# Fitting a helical minibinder to a hydrophobic patch on a recombinase

The chemical problem at this site was how to cover a mostly hydrophobic helix surface with charged residues at its edge. Nonpolar side chains offer few directional bonds, so a binder has to recognize them largely by shape while accommodating the polar groups nearby. The target was a site-specific recombinase from Flavobacteriales, possibly just one domain of it, and the binder was a 66-residue miniprotein.

Target sequence: MKNAILMCRVSSEEQAKGYSLNIQKEQLERHCLNNNINIVSCFKEDHSAKDFNRPEFEKFLKSMQRNNGKVDTLLVTSWDRFSRNLTDSLIMIRRLKKLGIEVHAIEQPIDLSIPESKAMLALYLAIPEIDNDRRIN

Starting binder: SVAEKALEIYLAARRDARRRGVGINEEIIRYYWERNKDYFEEQRSGIDFDRFARLVRMLDAIMRAQ

This is the structural model for those sequences.
């Protein structure tokens, strides 16, 4: 059984439009239930588009590993909840892998073991509004 | 998804360029845009030629760096 941390983020603009951290959390929890994934904790951030330049996220991860034992995966709904910058995303994916943690976006799967994975991540970050679930008519 | 389609198109464009012994250039990018633009319009993607070209060149830079 895998152990997961859930990561939910909204920008100030998204929050003003009524998007909610609870919707992301519910989607991730349903995914975990359906796939027999144990939820260790949920990281939520209400106001920031700032990504991994902040030591608070690293402190959170180290605290979770010390206090809760093994963490296998970090789950987001889409890649722009993890980071909006390709370079930062790749750096953090590598750092998390050294901690034994794989990152997955449940709506935007990437096989990170293949050469095309960076290209696919860049595309998901460049065109996030074009998934058919999120198009504006 | 539109992202997966864009990668598929890029890989086809790269194979075509390699077969011709050239790099991905505007002629190749425009050829693959004209063959696929209806898909991007049907999906209401907001992708026009200029954005498509930027995506292809971004993908080429990423894939060549590997």
């Amino acid at each position: 059984m895998k152990n997961a941390i859930l990561m939910c983020r909204v920008s100030s603009e998204e929050q003003a439009k009524g998007y909610s951290l609870n919707i992301q959390k519910e989607q991730l929890e349903r995914h975990c239930l359906n796939n027999n994934i144990n939820i260790v904790s949920c990281f939520k951030e209400d106001h920031s588009a700032k990504d991994f330049n902040r030591p608070e996220f690293e402190k959170f991860l180290k605290s979770m590993q010390r206090n809760n034992g093994k963490v296998d995966t970090l789950l987001v709904t889409s890649w722009d909840r993890f980071s909006r910058n390709l370079t930062d995303s790749l750096i953090m994916i590598r750092r998390l892998k050294k901690l034994g943690i794989e990152v997955h976006a449940i709506e935007q799967p990437i096989d990170l073991s293949i050469p095309e994975s960076k290209a696919m991540l860049a595309l998901y970050l460049a065109i996030p509004e074009i998934d058919n679930d999120r198009r504006i008519n | 998804s539109v992202a997966e389609k864009a990668l598929e198109i890029y890989l086809a464009a790269r194979r075509d360029a390699r077969r011709r012994g050239v790099g991905i250039n505007e002629e190749i990018i425009r050829y693959y845009w004209e063959r696929n633009k209806d898909y991007f319009e049907e999906q209401r993607s907001g992708i026009d030629f200029d954005r498509f070209a930027r995506l292809v060149r971004m993908l080429d830079a990423i894939m060549r760096a590997q």

All structures and binding effects here were computed, and none was measured. A script chose the edits, applying each round's set to the best design so far, the baseline.

At the start, binder helices 1 and 3 lay against a target stretch running from Pro115 to Ile127. Below, residues numbered up to 66 are the binder's, and higher numbers are the target's.

## Helices 1 and 3 against the patch

Round 1 combined L7D and L55M. Binder Leu7 had rested against target Glu116 and Met120, and Leu55 against Ile127. The pair was evaluated for predicted binding, and the call was strongly unfavorable. The variant could not be placed reliably. Aspartate would bring a negative charge next to Glu116 and remove hydrophobic cover from Met120, a plausible cause, though L55M may have contributed.

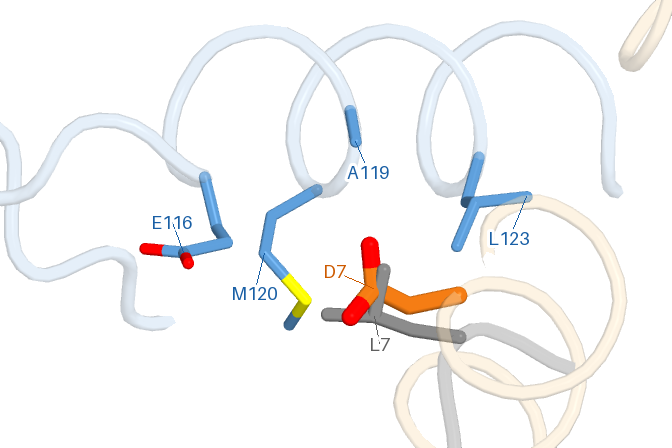
L7D near target Glu116, Met120 and Leu123, with the old side chain gray, the new one orange and target residues blue. Here and below, any dashes link polar atoms that lie close in one sampled model; the description keeps to bonds found in a majority of the models.

Round 2 tried M58V and I62V in helix 3. Met58 had touched target Ala122, while Ile62 had reached Leu86 and Lys118. The flag on this pair was a predicted affinity loss. No dependable binding geometry emerged. Both edits shortened a side chain, so the helix may have lost reach, and valine is also a weaker helix former than methionine.

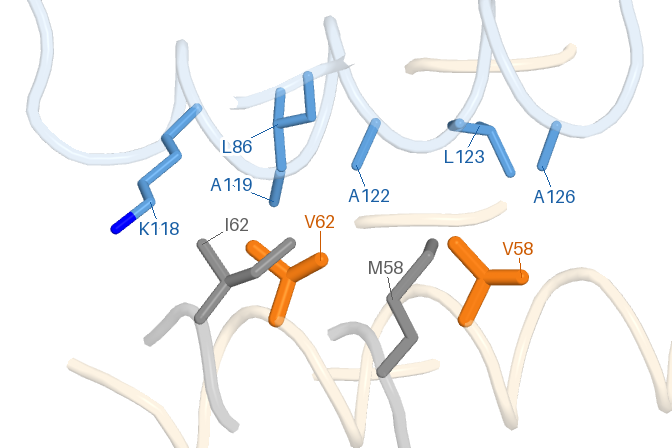
M58V and I62V near target Leu86, Lys118 and Ala122.

Round 3 made A3M and L7W. Ala3 had sat against target Leu123 and Tyr124, with Leu7 a turn away at Glu116 and Met120. Here was the deal with this variant: it was predicted to bind much worse. Its position on the target was uncertain. Two larger side chains on one helix face probably demanded more room than was available.

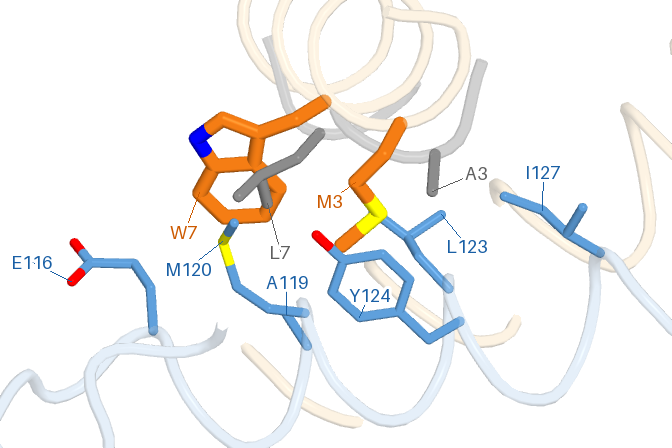
A3M and L7W near target Met120, Leu123 and Tyr124.

Round 4 paired Q43M with L59Y. Gln43 had no consistent target contact, whereas Leu59 met Ala119 and Leu123. The model suggested that these edits left affinity far lower than before. No trustworthy complex resulted. Tyrosine's rigid ring and hydroxyl likely suited this close, nonpolar spot poorly, although the edits were not separated.

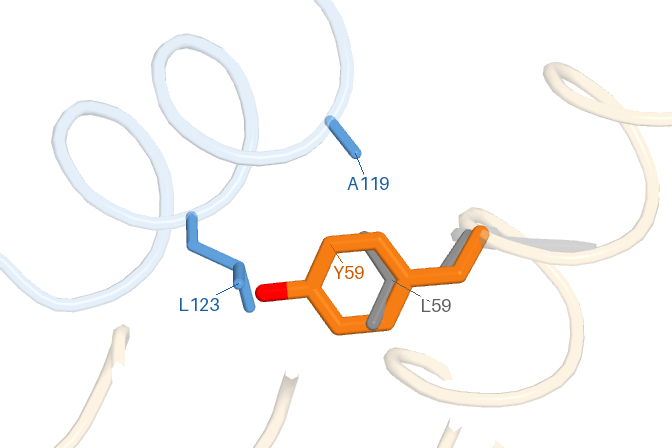
L59Y near target Ala119 and Leu123, with the variant overlaid on the earlier pose.

Round 5 brought A3G, E4K and R44V. Ala3 had contacted target Leu123 and Tyr124, Glu4 had lain against Met120, and Arg44 had no regular partner. The computed call was strongly unfavorable. The binding arrangement was unresolved. Glycine removes a contacting methyl group and tends to loosen helices, which could explain the loss, but the two charge changes could also have mattered.

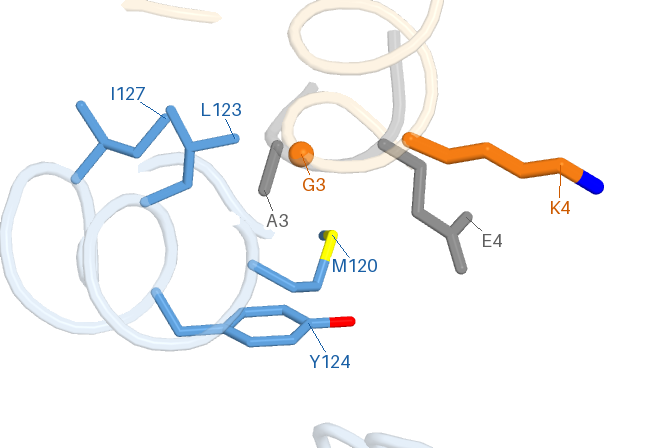
A3G and E4K near target Met120, Leu123 and Tyr124, with the variant overlaid on the earlier pose.

## The surface around target Met120

Round 6 tested A3P and E4R, replacing the alanine at target Leu123 and Tyr124 and the glutamate at Met120. The flag was a predicted affinity gain, and both edits entered the baseline. Pro3 kept alanine's partners and added Ile127, while Arg4 still lay against Met120. Proline is often tolerated in a helix's first turn, where its ring can supply compact nonpolar surface. Removing a negative charge near Glu116 might also have helped.

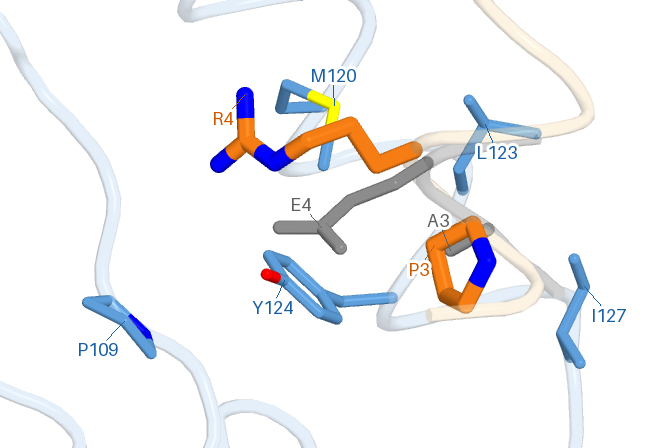
A3P and E4R near target Met120, Leu123, Tyr124 and Ile127.

Round 7 combined R4Y, L7I and R51V. Arg4 had touched target Met120, Leu7 had touched Glu116 and Met120, and Arg51 had hydrogen bonded to the Ala126 backbone. This variant was expected to bind much worse. It had no reliable placement. Valine cannot make Arg51's side-chain bond, and the new ring or altered branching may have disturbed helix 1, but no single cause could be assigned.

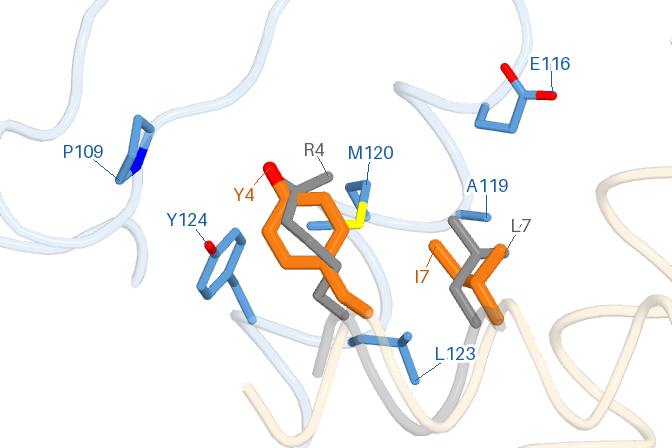
R4Y and L7I near target Glu116, Met120 and Tyr124.

Round 8 made L7D and L55R, replacing the leucines at target Glu116 and Met120 and at Ile127, respectively. The model put affinity far below the baseline. Again the complex was poorly defined. Both edits put charges where hydrocarbon had covered the target, probably at a steep cost in lost hydration. Aspartate at position 7 had now appeared in two large predicted losses, though never alone.

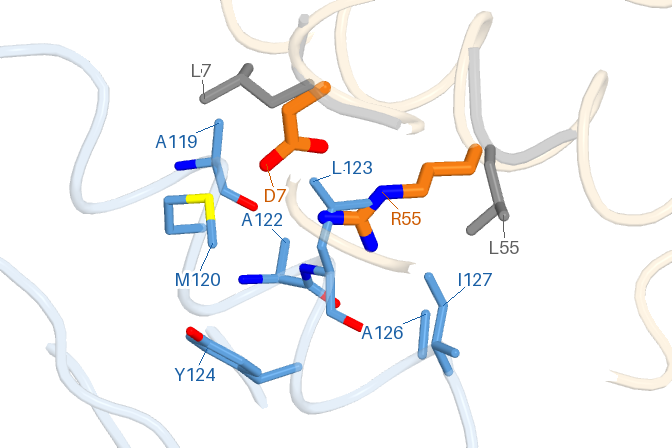
L7D and L55R near target Met120, Leu123 and Ile127, with the variant overlaid on the earlier pose.

Round 9 tried R4I and L59I. Arg4 had met target Met120, and Leu59 had met Ala119 and Leu123. The call on predicted binding was favorable, so both edits were carried forward. Ile4 kept Met120, and Ile59 touched only Leu123. Meanwhile Met58 gained Leu123, and Ile62 and Met63 picked up Ala119. Reshaping position 59 may have let its neighbors settle closer, though Ile4 also offered Met120 a nonpolar partner.

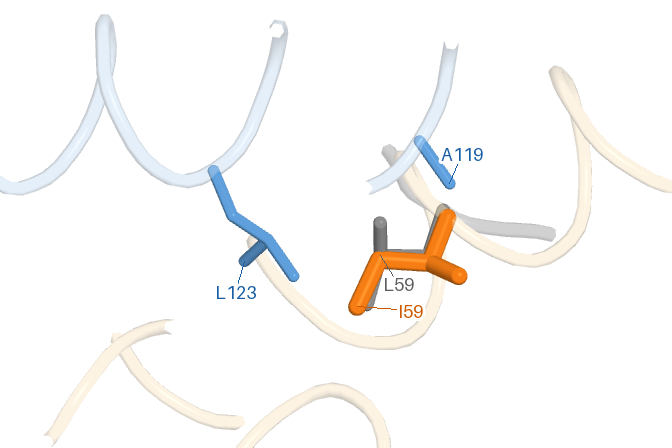
L59I near target Ala119 and Leu123.

Round 10 brought I4R, A6M and I24V. Ile4 had contacted target Met120, Ala6 had contacted Leu123, and Ile24 had no steady partner. The set was flagged as a predicted no-op for affinity, and the baseline stayed. Arg4 retained Met120 and hydrogen bonded to the Pro109 backbone, while Met6 retained Leu123. Binder Ile47 lost Ile127, so gains and losses may have canceled.

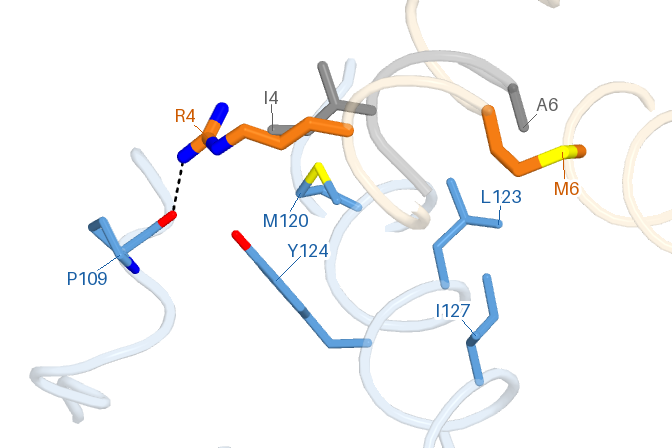
I4R and A6M near target Pro109, Met120 and Leu123.

Round 11 repeated I4R and A6M, at the positions touching target Met120 and Leu123, alongside E41D, which had no regular contact. This variant was predicted to bind about the same and was not kept. Arg4 and Met6 made the same contacts as in round 10, and Asp41 made none consistently. No loss at Ile47 appeared this time, which weakened the cancellation idea. The extra hydrogen bond may simply have been worth little.

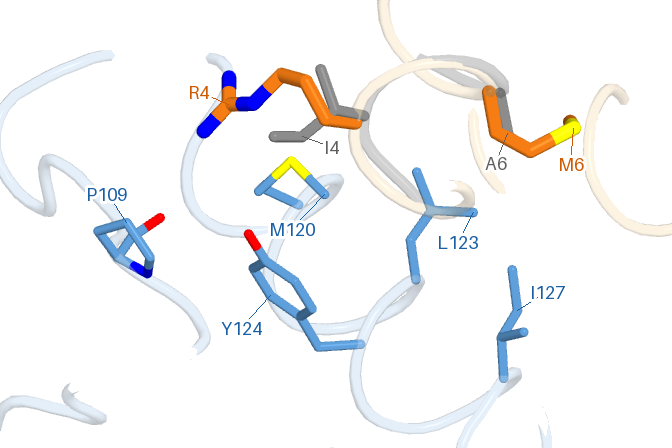
I4R and A6M, from the variant carrying E41D, near target Pro109, Met120 and Leu123.

Round 12 paired S1Q with I4L. Ser1 had grazed target Glu129, and Ile4 had rested on Met120. The model suggested lower affinity than before. Gln1 found no stable partner, Leu4 only brushed Met120, and Ile47 lost Ile127. Leucine branches farther from the backbone than isoleucine and may have fitted less well, though the change at the chain's tip could have contributed.

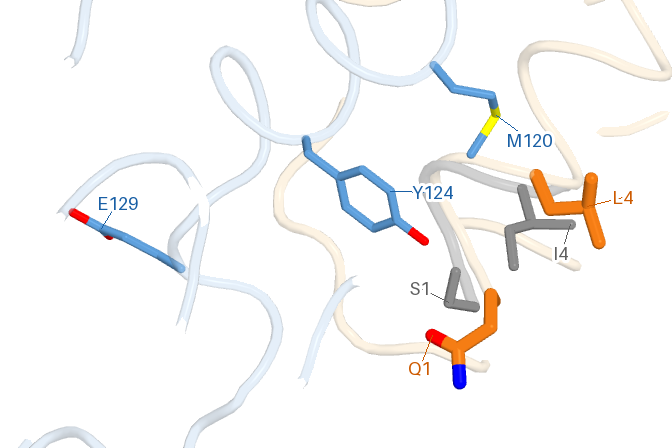
S1Q and I4L near target Met120, Tyr124 and Glu129.

## Target Leu123 and its flanks

Round 13 tested L7M and R51F. Leu7 had covered target Glu116 and Met120, and Arg51 had bonded to the Ala126 backbone. The computed call was neutral, leaving the baseline unchanged. Met7 kept leucine's partners and added Ala119 and Leu123, but Phe51 only skimmed Ala126 and Ile4 lost Met120. Flexible methionine's wider coverage may have offset those losses. The Arg51 bond was apparently dispensable in this combination.

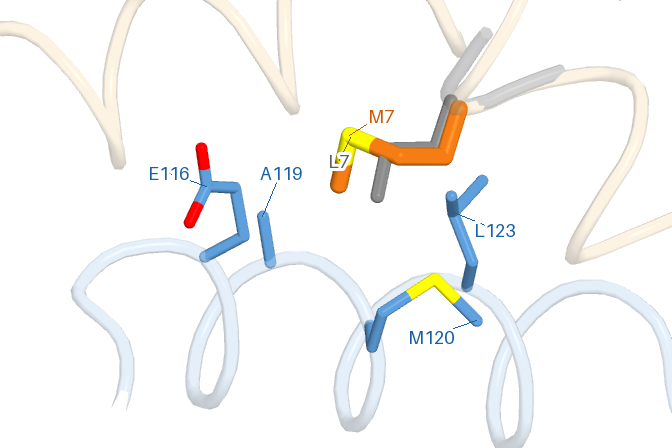
L7M near target Glu116, Ala119, Met120 and Leu123.

Round 14 made R51K and M63Y. Arg51 had held that same backbone bond, and Met63 had lain against target Glu116 and Ala119. The flag was a large predicted affinity loss. Lys51 had no lasting contact, and Tyr63 kept only Ala119. Ile4 also lost Met120, and Ile62 lost Ala119. Since round 13 had tolerated losing the bond, a rigid ring disturbing the end of helix 3 was the likelier cause, though an unproven one.

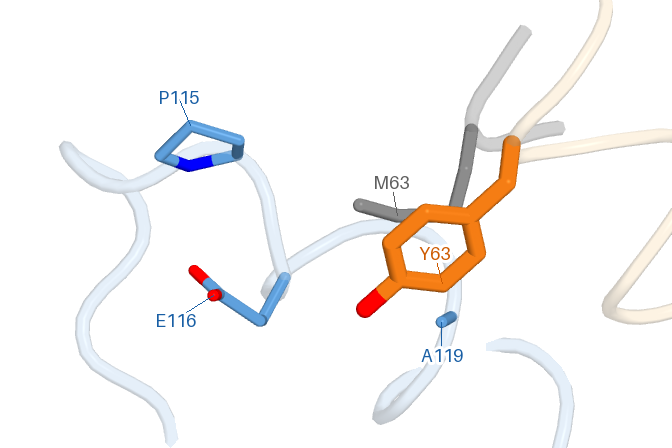
M63Y near target Pro115, Glu116 and Ala119.

Round 15 combined A6M, L7V and I59A. Ala6 and Ile59 had both touched target Leu123, and Leu7 had touched Glu116 and Met120. This variant was predicted to bind better and became the baseline. Met6 reached Ile127, Val7 met Met120, Leu123 and Tyr124, and Ala59 retained Leu123.

Farther along helix 1, Tyr10 gained Leu123, Leu11 gained Met120, and Arg14 formed a salt bridge with Glu116. In exchange, Val2 lost Ile127, Pro3 lost Leu123 and Ile4 lost Met120. Smaller side chains at 7 and 59 plausibly let more of the helix lie against the target. A6M had brought no predicted gain in rounds 10 and 11, so any benefit from it probably depended on context.

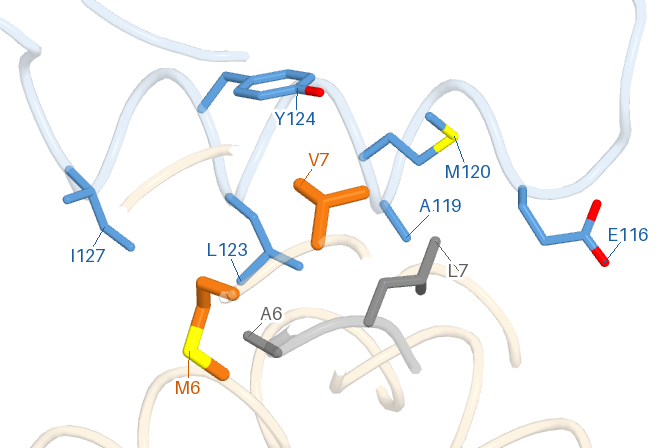
A6M and L7V near target Met120, Leu123, Tyr124 and Ile127.

Round 16 tried V22T and A59L. Val22 had no consistent target contact, and Ala59 had sat against Leu123. The model left affinity far lower than before. Leu59 reached Ala119 and Leu123, but the binder shifted. Pro3 and Met6 lost Ile127 and Val7 lost Leu123, despite new contacts from Ile4 to Met120, Met6 to Leu123 and Val7 to Glu116. Leucine had been accommodated in the starting design but seemed too large for the new arrangement, assuming V22T did little.

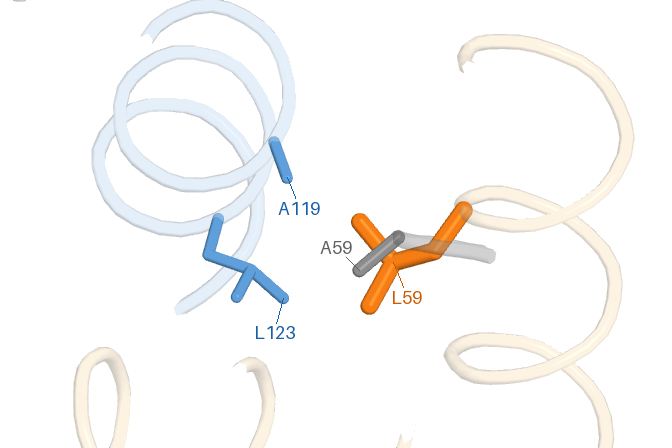
A59L near target Ala119 and Leu123.

Round 17 paired V7W with L11F. Val7 had contacted target Met120, Leu123 and Tyr124, and Leu11 had contacted Glu116 and Met120. The call on predicted binding was strongly unfavorable. The binder moved, with Trp7 trading Tyr124 for Glu116 and Phe11 keeping only Glu116. Some contacts formed elsewhere, but the Arg14 salt bridge vanished, and Tyr10 and Ala59 left Leu123. The rings probably propped helix 1 out of position, echoing round 3.

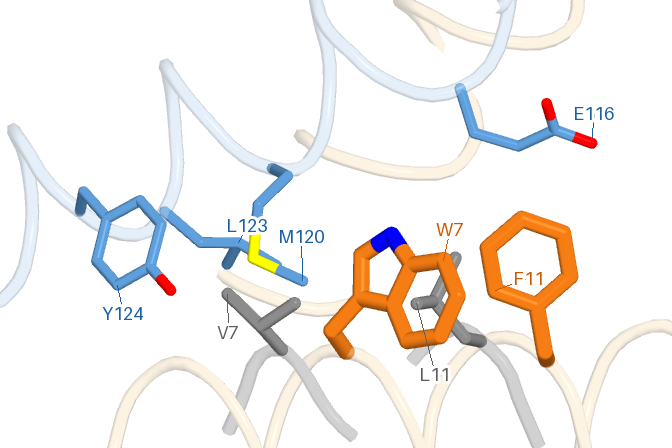
V7W and L11F near target Glu116, Met120, Leu123 and Tyr124.

Round 18 brought V2I, P3E and M6F. Val2 had lightly touched target Ile127 and Asn132, Pro3 had met Tyr124 and Ile127, and Met6 had met Ile127. The flag was a large predicted affinity loss. The binder adopted a different pose, with Glu3 at Leu86, Lys118 and Ala119, Phe6 at Ala119, and Ile2 without a steady partner. A charge and a rigid ring likely could not reproduce the nonpolar fit around Ile127.

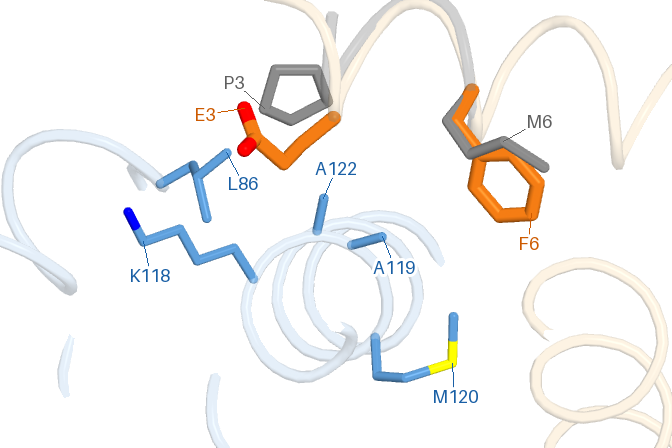
P3E and M6F near target Leu86, Lys118 and Ala119, with the old binder overlaid on the new pose.

Round 19 tested Y10F, Q43V and I47V. Tyr10 had rested on target Leu123, while Gln43 and Ile47 had only grazed Asn132 and Ile127, respectively. The variant was expected to bind about the same, so the baseline stood. Phe10 kept Leu123 and added Ala119, and neither valine made a regular contact. The ring at position 10 apparently sufficed without its hydroxyl, and the two glancing contacts seemed to matter little.

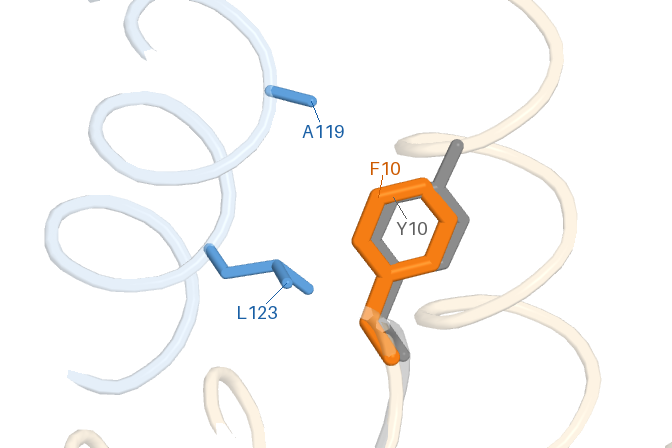
Y10F near target Ala119 and Leu123.

## The whole interface

The best design came from round 15, with a confidently modelled interface and far better predicted binding than the start. Its net edits were A3P, E4I, A6M, L7V and L59A.

Final binder: SVPIKMVEIYLAARRDARRRGVGINEEIIRYYWERNKDYFEEQRSGIDFDRFARLVRMADAIMRAQ

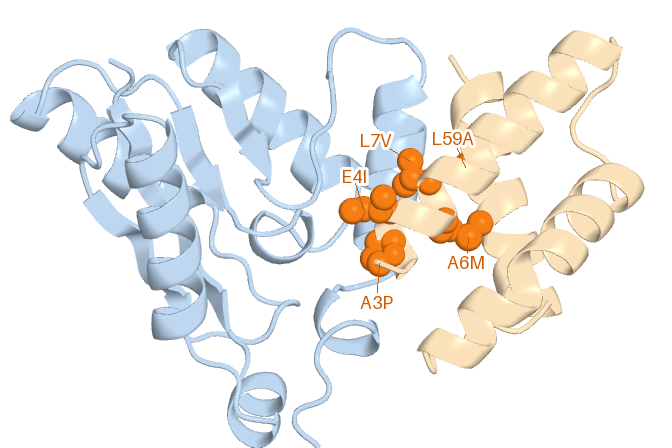
The final complex, with the target pale blue, the binder pale orange and side chains that differ from the start as orange spheres.

The predictions favored a close, nonpolar fit around target Met120, Leu123, Tyr124 and Ile127. On binder helix 1, that meant compact Pro3 and flexible Met6 at Ile127, small Val7 between Met120, Leu123 and Tyr124, and aliphatic Leu11 at Met120. Position 10 accepted either aromatic ring tried against Leu123, and Arg14 supplied a positive charge for Glu116.

On helix 3, they favored small Ala59 at Leu123, flanked by longer hydrophobic side chains: Leu55 at Leu123 and Ile127, Met58 at Ala122 and Leu123, Ile62 at Leu86, Lys118 and Ala119, and Met63 at Pro115, Glu116 and Ala119. Arg51 and Gln66 added hydrogen bonds to the target backbone at Ala126 and Pro115, although the former appeared replaceable.

The predictions argued against charges at binder positions 3, 7 and 55, large rings at 6, 7, 11, 59 and 63, and shortening 58 and 62 together. Because every round changed several residues, these preferences were inferred from combinations. Overall, they favored small side chains at the center of the patch, longer nonpolar ones around them, and polar groups at the rim.